# A nanobody against 2-dehydro-3-deoxy-6-phosphogalactonate aldolase

The starting design is a 117-residue nanobody that lies against this Bacillota aldolase using all three CDR loops and part of its framework.

Target sequence: MKDFSKVTVILRGYNYDETRTVMEALVQSNIRAVEITLNTEGALEIIEKISKEYGDRVSVGAGTVKNLDDAKKAIKAGATFILTPIVVEKEVIDECKKNNVVSVVGAMSPTEVWWCYENGADIVKVFPAKSCGTSYIKDIKAPLGNIPIMAVGGVSKDNAKEFIKNGADYLGIGSSLFNKEDIVNKDIESLVKTLKELEKEIE

Starting nanobody: EVQLVESGGGLVQPGGSLRLSCAASGGIGSTDFMGWFRQAPGKEREFVAAILWGLGYTAYADSVKGRFTISADNSKNTAYLQMNSLKPEDTAVYYCAKLDAGYNIDWGQGTLVTVSS

This is the structural model for those sequences.
């Protein structure tokens, strides 16, 4: 996916107002993907509202998509990409393809990475990336080739560059990237500064 | 914050078995993973096995698949790692982890497994 954002910001447990605040910062950056986890209270409604307001400028996706029912609901709400925590049934990947939704399918081992790729996942999410060390993705890609990989789990501004250097094509970074008070106080300028600093680290 | 306490480590001969336990002091959500990682001397920590708490999906490192089994007892808030056909290469400190589906990891203190004649 050549046009998919290199960084996805992952929001877990954020309400609509907090999500919208993050979106106002994202539109002023080159980081143009947000994942709203389905275990967030009101997640589908938030996805729907945020997709309508920002979907032309930021890719709005759903995380914690565990099965076909979750995928269908997220797509109906307006999600343009889906992240799964695990290797899901092929039917989930097929549903994403049918609806032109990017599939980011979770994997924890090289065998799972290969299965996801072979069965049509657009991106394979390697989770938990930090716990396996930054060289792990490089070691997976050496025998398996240029599989599009998103590193997720413990990825931060401090280690993002190393993950990219070692073969991650994409990064998923949790909202700990931001100071929570900047979100609560709607300090868009501080959020944008944080995003710009991250962009510099991974450029 | 969740506290994780591992037990069951020890010395075992090649070909032997051990069962590790990880008891959690707090709630584990249905979309959280409980998992095991290990770190041999001089090596980076590596993934061993994980279970998706509420749904029972499991994942294994290729090096342990078929020999190790992860399981959960929700009533005891405990994850188990049954380790069979142990090899000297399995010697490591084994760490339990609770992995939030998003991005936070809580670690146990580790339990030593030594596989040696």
């Amino acid at each position: 996916m050549k046009d998919f954002s290199k960084v996805t910001v992952i929001l877990r447990g954020y309400n609509y107002d907090e999500t919208r605040t993050v979106m106002e910062a994202l539109v002023q950056s080159n980081i143009r993907a947000v994942e709203i986890t389905l275990n967030t209270e009101g997640a589908l409604e938030i996805i729907e509202k945020i997709s309508k307001e920002y979907g032309d400028r930021v890719s709005v996706g759903a995380g914690t998509v565990k099965n076909l029912d979750d995928a269908k609901k997220a797509i109906k709400a307006g999600a343009t990409f889906i992240l799964t925590p695990i290797v899901v049934e092929k039917e989930v990947i097929d549903e994403c393809k049918k609806n032109n939704v990017v599939s980011v399918v979770g994997a924890m081992s090289p065998t799972e990475v290969w299965w996801c790729y072979e069965n049509g996942a657009d991106i394979v999410k390697v989770f938990p990336a930090k716990s396996c060390g930054t060289s792990y993705i490089k070691d997976i890609k050496a025998p398996l080739g240029n599989i599009p990989i998103m590193a997720v789990g413990g990825v931060s501004k401090d280690n993002a560059k190393e993950f990219i250097k070692n073969g991650a094509d994409y990064l998923g970074i949790g909202s700990s990237l931001f100071n929570k008070e900047d979100i609560v106080n709607k300090d868009i300028e501080s959020l944008v500064k944080t995003l710009k600093e991250l962009e510099k680290e991974i450029e | 914050e969740v506290q994780l306490v591992e037990s069951g480590g020890g010395l075992v001969q090649p070909g032997g078995s051990l069962r590790l336990s990880c008891a959690a002091s707090g709630g584990i959500g249905s979309t959280d993973f409980m998992g095991w990682f290990r770190q041999a001397p001089g090596k980076e920590r590596e993934f061993v096995a994980a279970i998706l708490w509420g749904l029972g999906y499991t994942a294994y490192a290729d090096s342990v698949k078929g020999r190790f089994t992860i399981s959960a007892d929700n009533s005891k808030n405990t994850a188990y790692l049954q380790m069979n056909s142990l090899k000297p290469e399995d010697t490591a400190v084994y760490y339990c982890a609770k992995l939030d589906a998003g991005y936070n990891i809580d670690w146990g203190q580790g339990t030593l497994v030594t596989v040696s004649s």

Residues are numbered sequentially along each chain, not by an antibody scheme. The binder's Phe33, Phe47, Ala50 and Ala59 gather around target Met108, while CDR2 covers target Ile86. In CDR1, Thr31 hydrogen-bonds to target Asn39, and in CDR3, Asp100 pairs with target Arg12.

All structures and binding changes here are computational predictions, not experimental observations. Each step mutates the parent, meaning the best design so far.

## CDR2 and CDR3 side chains

Q: What does Leu55Arg do in CDR2?

A: It ranks lower than the parent. Leucine rests against target Lys66, so arginine may bring like charges together, though its position cannot be reliably modelled.

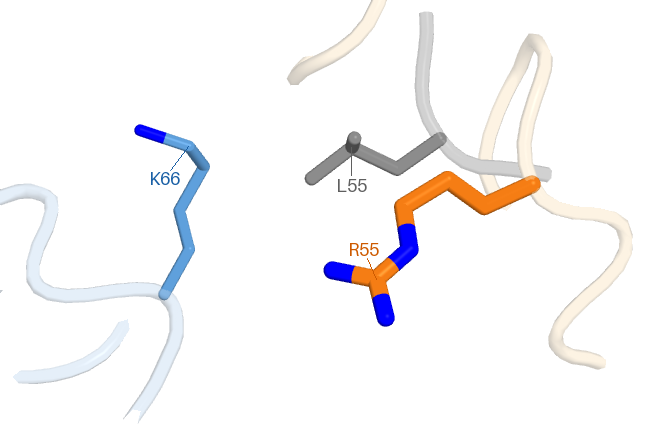
Leu55Arg beside target Lys66, with the old side chain gray, the new one orange and target residues blue. Only one of the repeated predictions is pictured each time, with dashes for its possible hydrogen bonds; the discussion ignores those that don't recur across predictions.

Q: How does Ala101Tyr fare in CDR3?

A: It is predicted to be harmless but no improvement, so alanine stays. Alanine only grazes target Thr64, and the tyrosine's placement is too uncertain to explain why the bulk is tolerated.

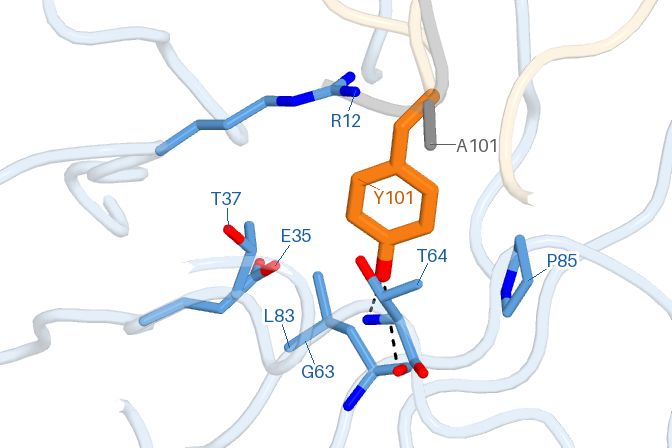
Ala101Tyr with target residues including Arg12, Thr64 and Pro85.

Q: What follows from Tyr57Leu in CDR2?

A: Computed binding goes down. Tyrosine lies against target Ile86, and leucine may be a poor substitute for its broad ring, but no dependable structure confirms this.

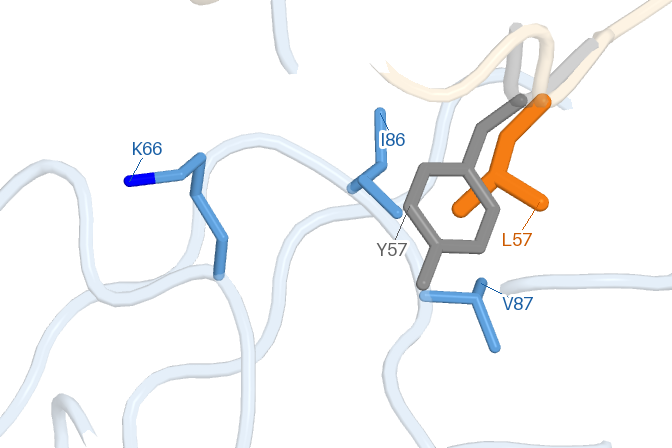
Tyr57Leu near target Lys66, Ile86 and Val87.

Q: And Tyr57His?

A: This also ranks lower, again with an uncertain structure. Histidine is aromatic but smaller and more polar, which suggests that not just any ring suits target Ile86.

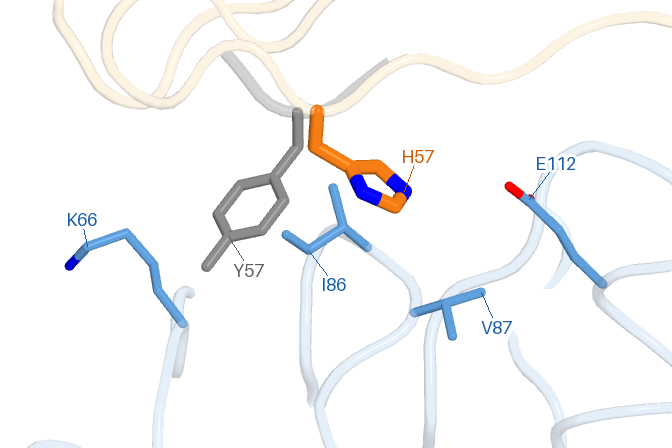
Tyr57His near target Ile86, Val87 and Glu112.

Q: What does Ile105Leu change in CDR3?

A: Computed binding holds about level, and the parent stays. Isoleucine skims target Pro128 and Ser131. Leucine settles against Pro128, and binder Tyr57 gains contact with target Val87, but the extra packing brings no evident benefit.

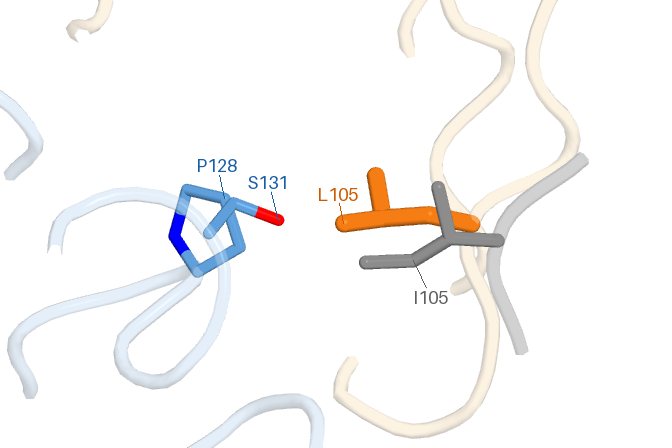
Ile105Leu beside target Pro128 and Ser131.

## CDR1 and the target's Asn39 region

Q: What is the effect of Thr31Arg?

A: The modelled interaction gets weaker. Threonine hydrogen-bonds to target Asn39 and touches Thr64. Arginine cannot be placed with confidence, but its length or its positive charge near target Lys66 could be responsible.

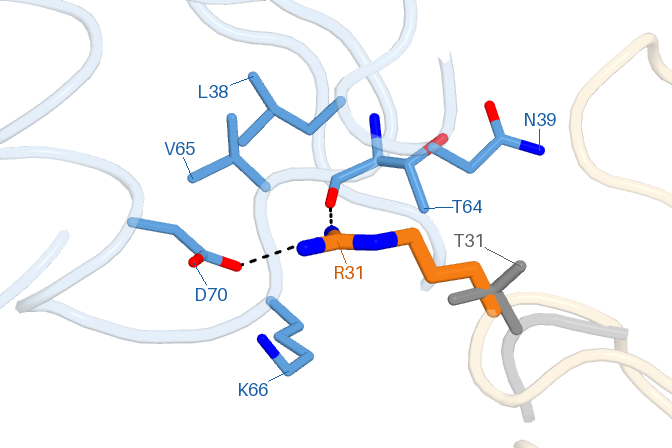
Thr31Arg among target residues including Asn39, Thr64 and Lys66.

Q: What is the effect of Thr31Asp?

A: The modelled interaction gets much stronger, and this becomes the parent. Aspartate keeps the hydrogen bond to target Asn39 and the contact with Thr64, and adds a salt bridge to Lys66. Charge complementarity would explain both results at this position.

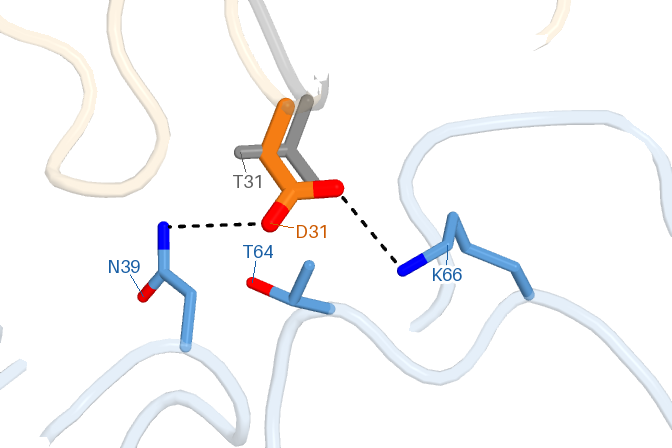
Thr31Asp with target Asn39, Thr64 and Lys66.

## Around target Ser131 and Lys66

Q: How does Ile105Thr compare in CDR3?

A: It ranks higher and is carried forward. Isoleucine's light contacts with target Pro128 and Ser131 shrink to a slight touch on Ser131, and binder Asp100 loses its salt bridge to target Arg12. These contacts do not explain the gain.

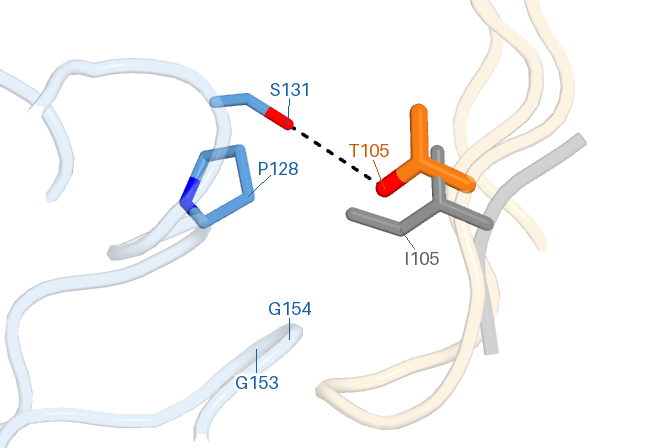
Ile105Thr near target Pro128, Ser131, Gly153 and Gly154.

Q: What happens with Leu52Glu in CDR2?

A: It is computed to be strongly unfavorable. Leucine just brushes target Lys66 and Ile86. Glutamate forms a salt bridge with Lys66, but binder Tyr57 loses a hydrogen bond that it makes to target Glu112 in the parent. Binder Asp31 already pairs with that lysine, so a second acid may gain too little to repay the cost of shedding water.

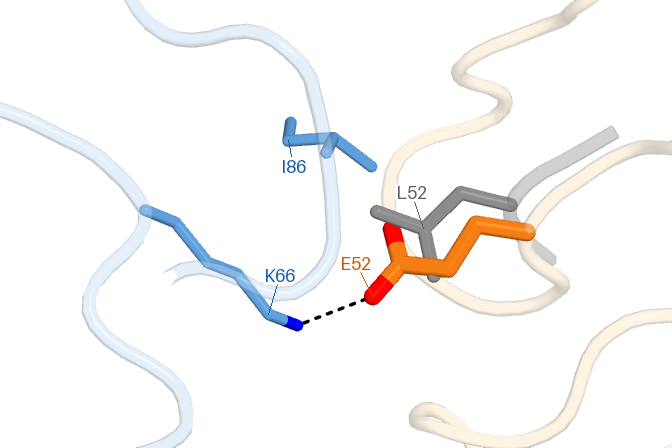
Leu52Glu beside target Lys66 and Ile86.

## The target's Arg12 and Met108 surfaces

Q: What does Gly102Leu do in CDR3?

A: It is predicted to be helpful and joins the parent. Glycine makes only faint contact with target Val152, Gly153 and Gly154, whereas leucine nestles against target Ile10 and Arg12. Binder Asp100 also regains its salt bridge to Arg12. These gains apparently outweigh the lost contacts of binder Phe37 with target Pro128 and binder Tyr103 with target Ile10.

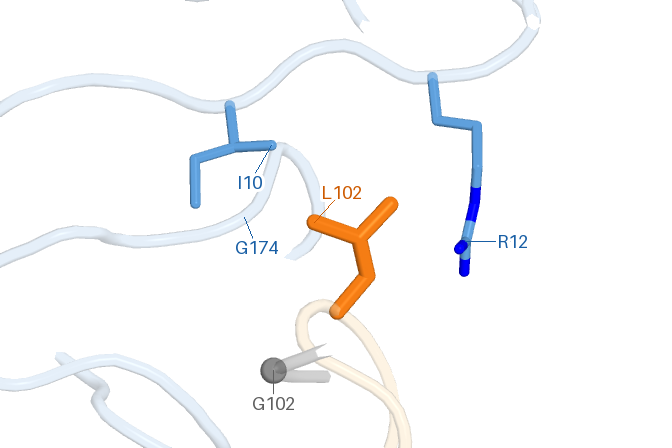
Gly102Leu near target Ile10, Arg12 and Gly174, with the old binder laid onto the new pose.

Q: Where does Leu102Thr rank?

A: Far below the parent. Threonine still meets target Arg12 but misses Ile10. Binder Asp100 loses its salt bridge, and binder Thr105 loses the hydrogen bond to target Ser131 that it has in this parent. New contacts from binder Ala101 and Tyr103 do not compensate, suggesting that leucine's nonpolar reach matters.

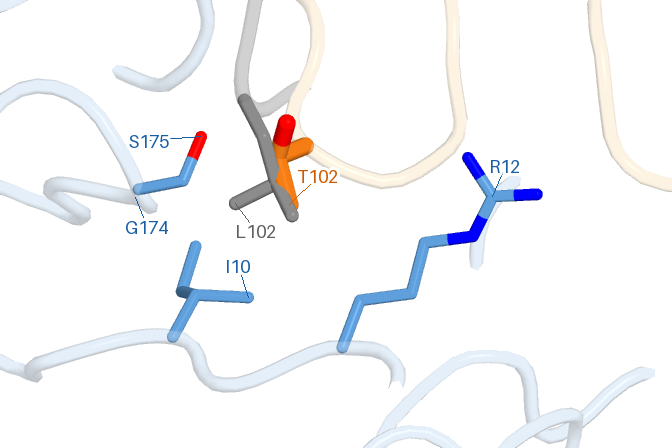
Leu102Thr with target Ile10, Arg12, Gly174 and Ser175.

Q: How does Ala59Trp fare in CDR2?

A: Computed binding falls sharply. Alanine sits against target Met108, where a large indole probably lacks room. The mutant's structure is too uncertain to confirm a clash.

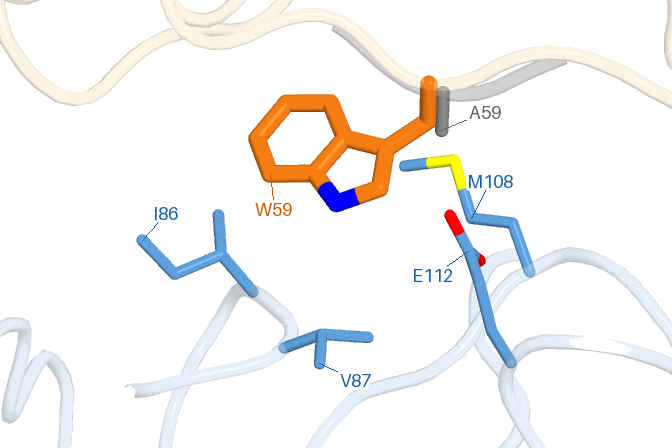
Ala59Trp near target Ile86, Val87, Met108 and Glu112.

Q: What comes of Leu99Tyr in CDR3?

A: It is predicted to be very harmful. Both side chains lie against target Phe127 and Pro128, so the contacts offer no explanation. The rigid ring or its hydroxyl may fit less comfortably.

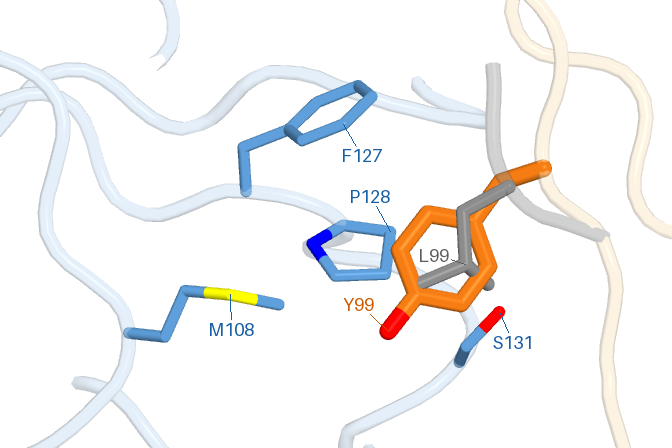
Leu99Tyr with target Met108, Phe127, Pro128 and Ser131.

Q: And Leu99Glu?

A: The modelled interaction again gets much weaker. Glutamate keeps contact with target Phe127 but loses Pro128. Also gone are binder Asp31's contact with target Thr64, binder Asp100's salt bridge and binder Thr105's hydrogen bond. Taken with tyrosine, this suggests a preference for a moderately sized, nonpolar side chain.

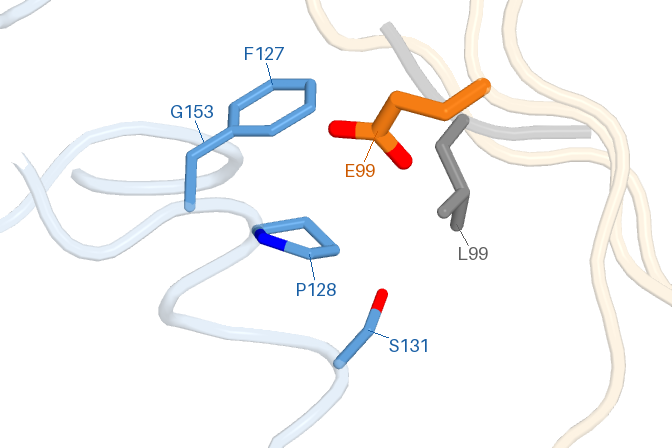
Leu99Glu with target Phe127, Pro128, Ser131 and Gly153.

Q: What does Leu102Ser do in CDR3?

A: It ranks far lower. Serine misses target Ile10 and hardly reaches Arg12. Despite some new contacts elsewhere, binder Leu99 parts from target Phe127 and binder Thr105 loses its hydrogen bond. Like glycine and threonine, serine seems to lack the nonpolar bulk for this site.

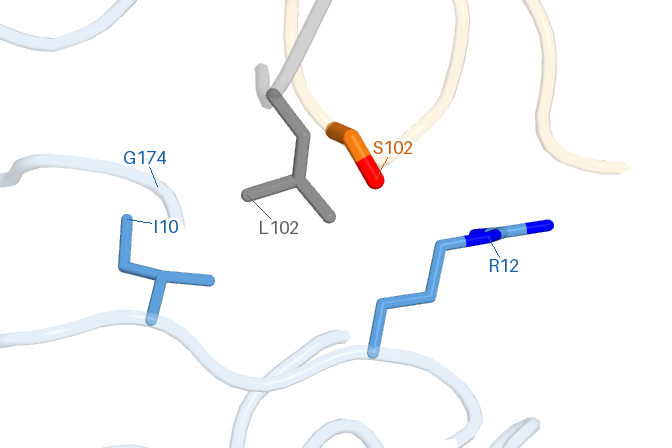
Leu102Ser near target Ile10, Arg12 and Gly174.

Q: How does Asp100Phe compare in CDR3?

A: It is computed to be highly unfavorable. The salt bridge to target Arg12 gives way to glancing contacts with Arg12 and Phe127. Binder Leu52 and Leu55 gain packing, but binder Tyr57 loses its hydrogen bond to the backbone of target Val87. Removing the negative charge is a plausible cause, although Ile105Thr ranks higher despite breaking the same bridge, so a poorly fitting ring may also contribute.

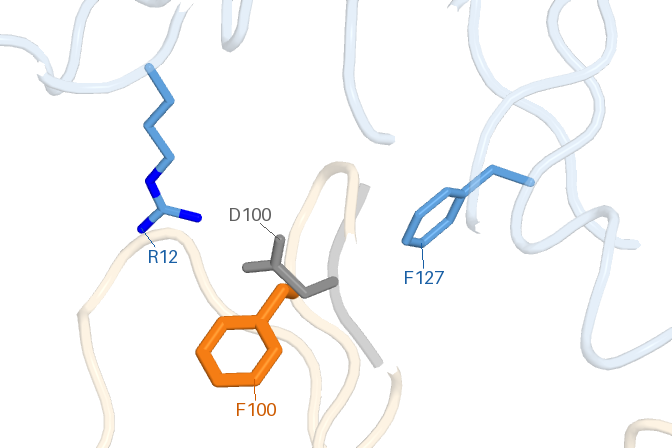
Asp100Phe beside target Arg12 and Phe127.

## The whole interface

The best design is Thr31Asp/Gly102Leu/Ile105Thr. It ranks far above the starting nanobody, and its interface is predicted with confidence.

Final sequence: EVQLVESGGGLVQPGGSLRLSCAASGGIGSDDFMGWFRQAPGKEREFVAAILWGLGYTAYADSVKGRFTISADNSKNTAYLQMNSLKPEDTAVYYCAKLDALYNTDWGQGTLVTVSS

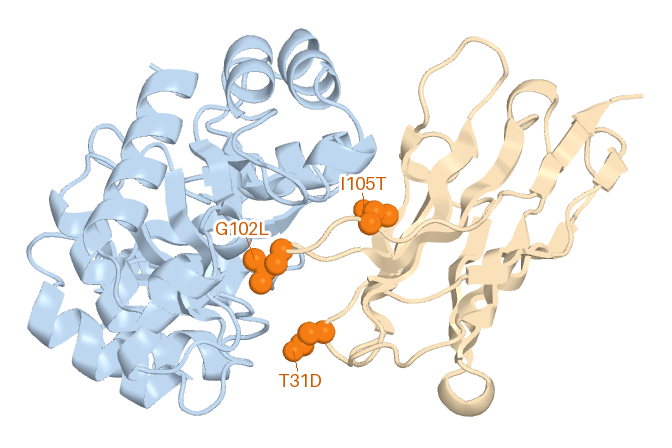
The final complex, with the target pale blue, the binder pale orange and the side chains of Thr31Asp/Gly102Leu/Ile105Thr as orange spheres.

The predictions favor a nonpolar center with carefully placed acids around it. Binder Phe33, Phe47, Ala50 and Ala59 surround target Met108, and binder Asp62 hydrogen-bonds to target Thr111, though of these only position 59 is tested. Aspartate is favored at binder position 31, facing target Asn39 and Lys66, and at 100, facing target Arg12.

Leucine is preferred at binder position 99, against target Phe127 and Pro128, and at 102, against target Ile10 and Arg12. Tyrosine suits position 57, where it covers target Ile86 and hydrogen-bonds to Val87 and Glu112. Small, polar threonine suits 105, beside target Ser131.

In the binder, the predictions argue against arginine at 31 or 55, glutamate at 52 or 99, large rings at 59, 99 or 100, leucine or histidine at 57, and short polar side chains at 102.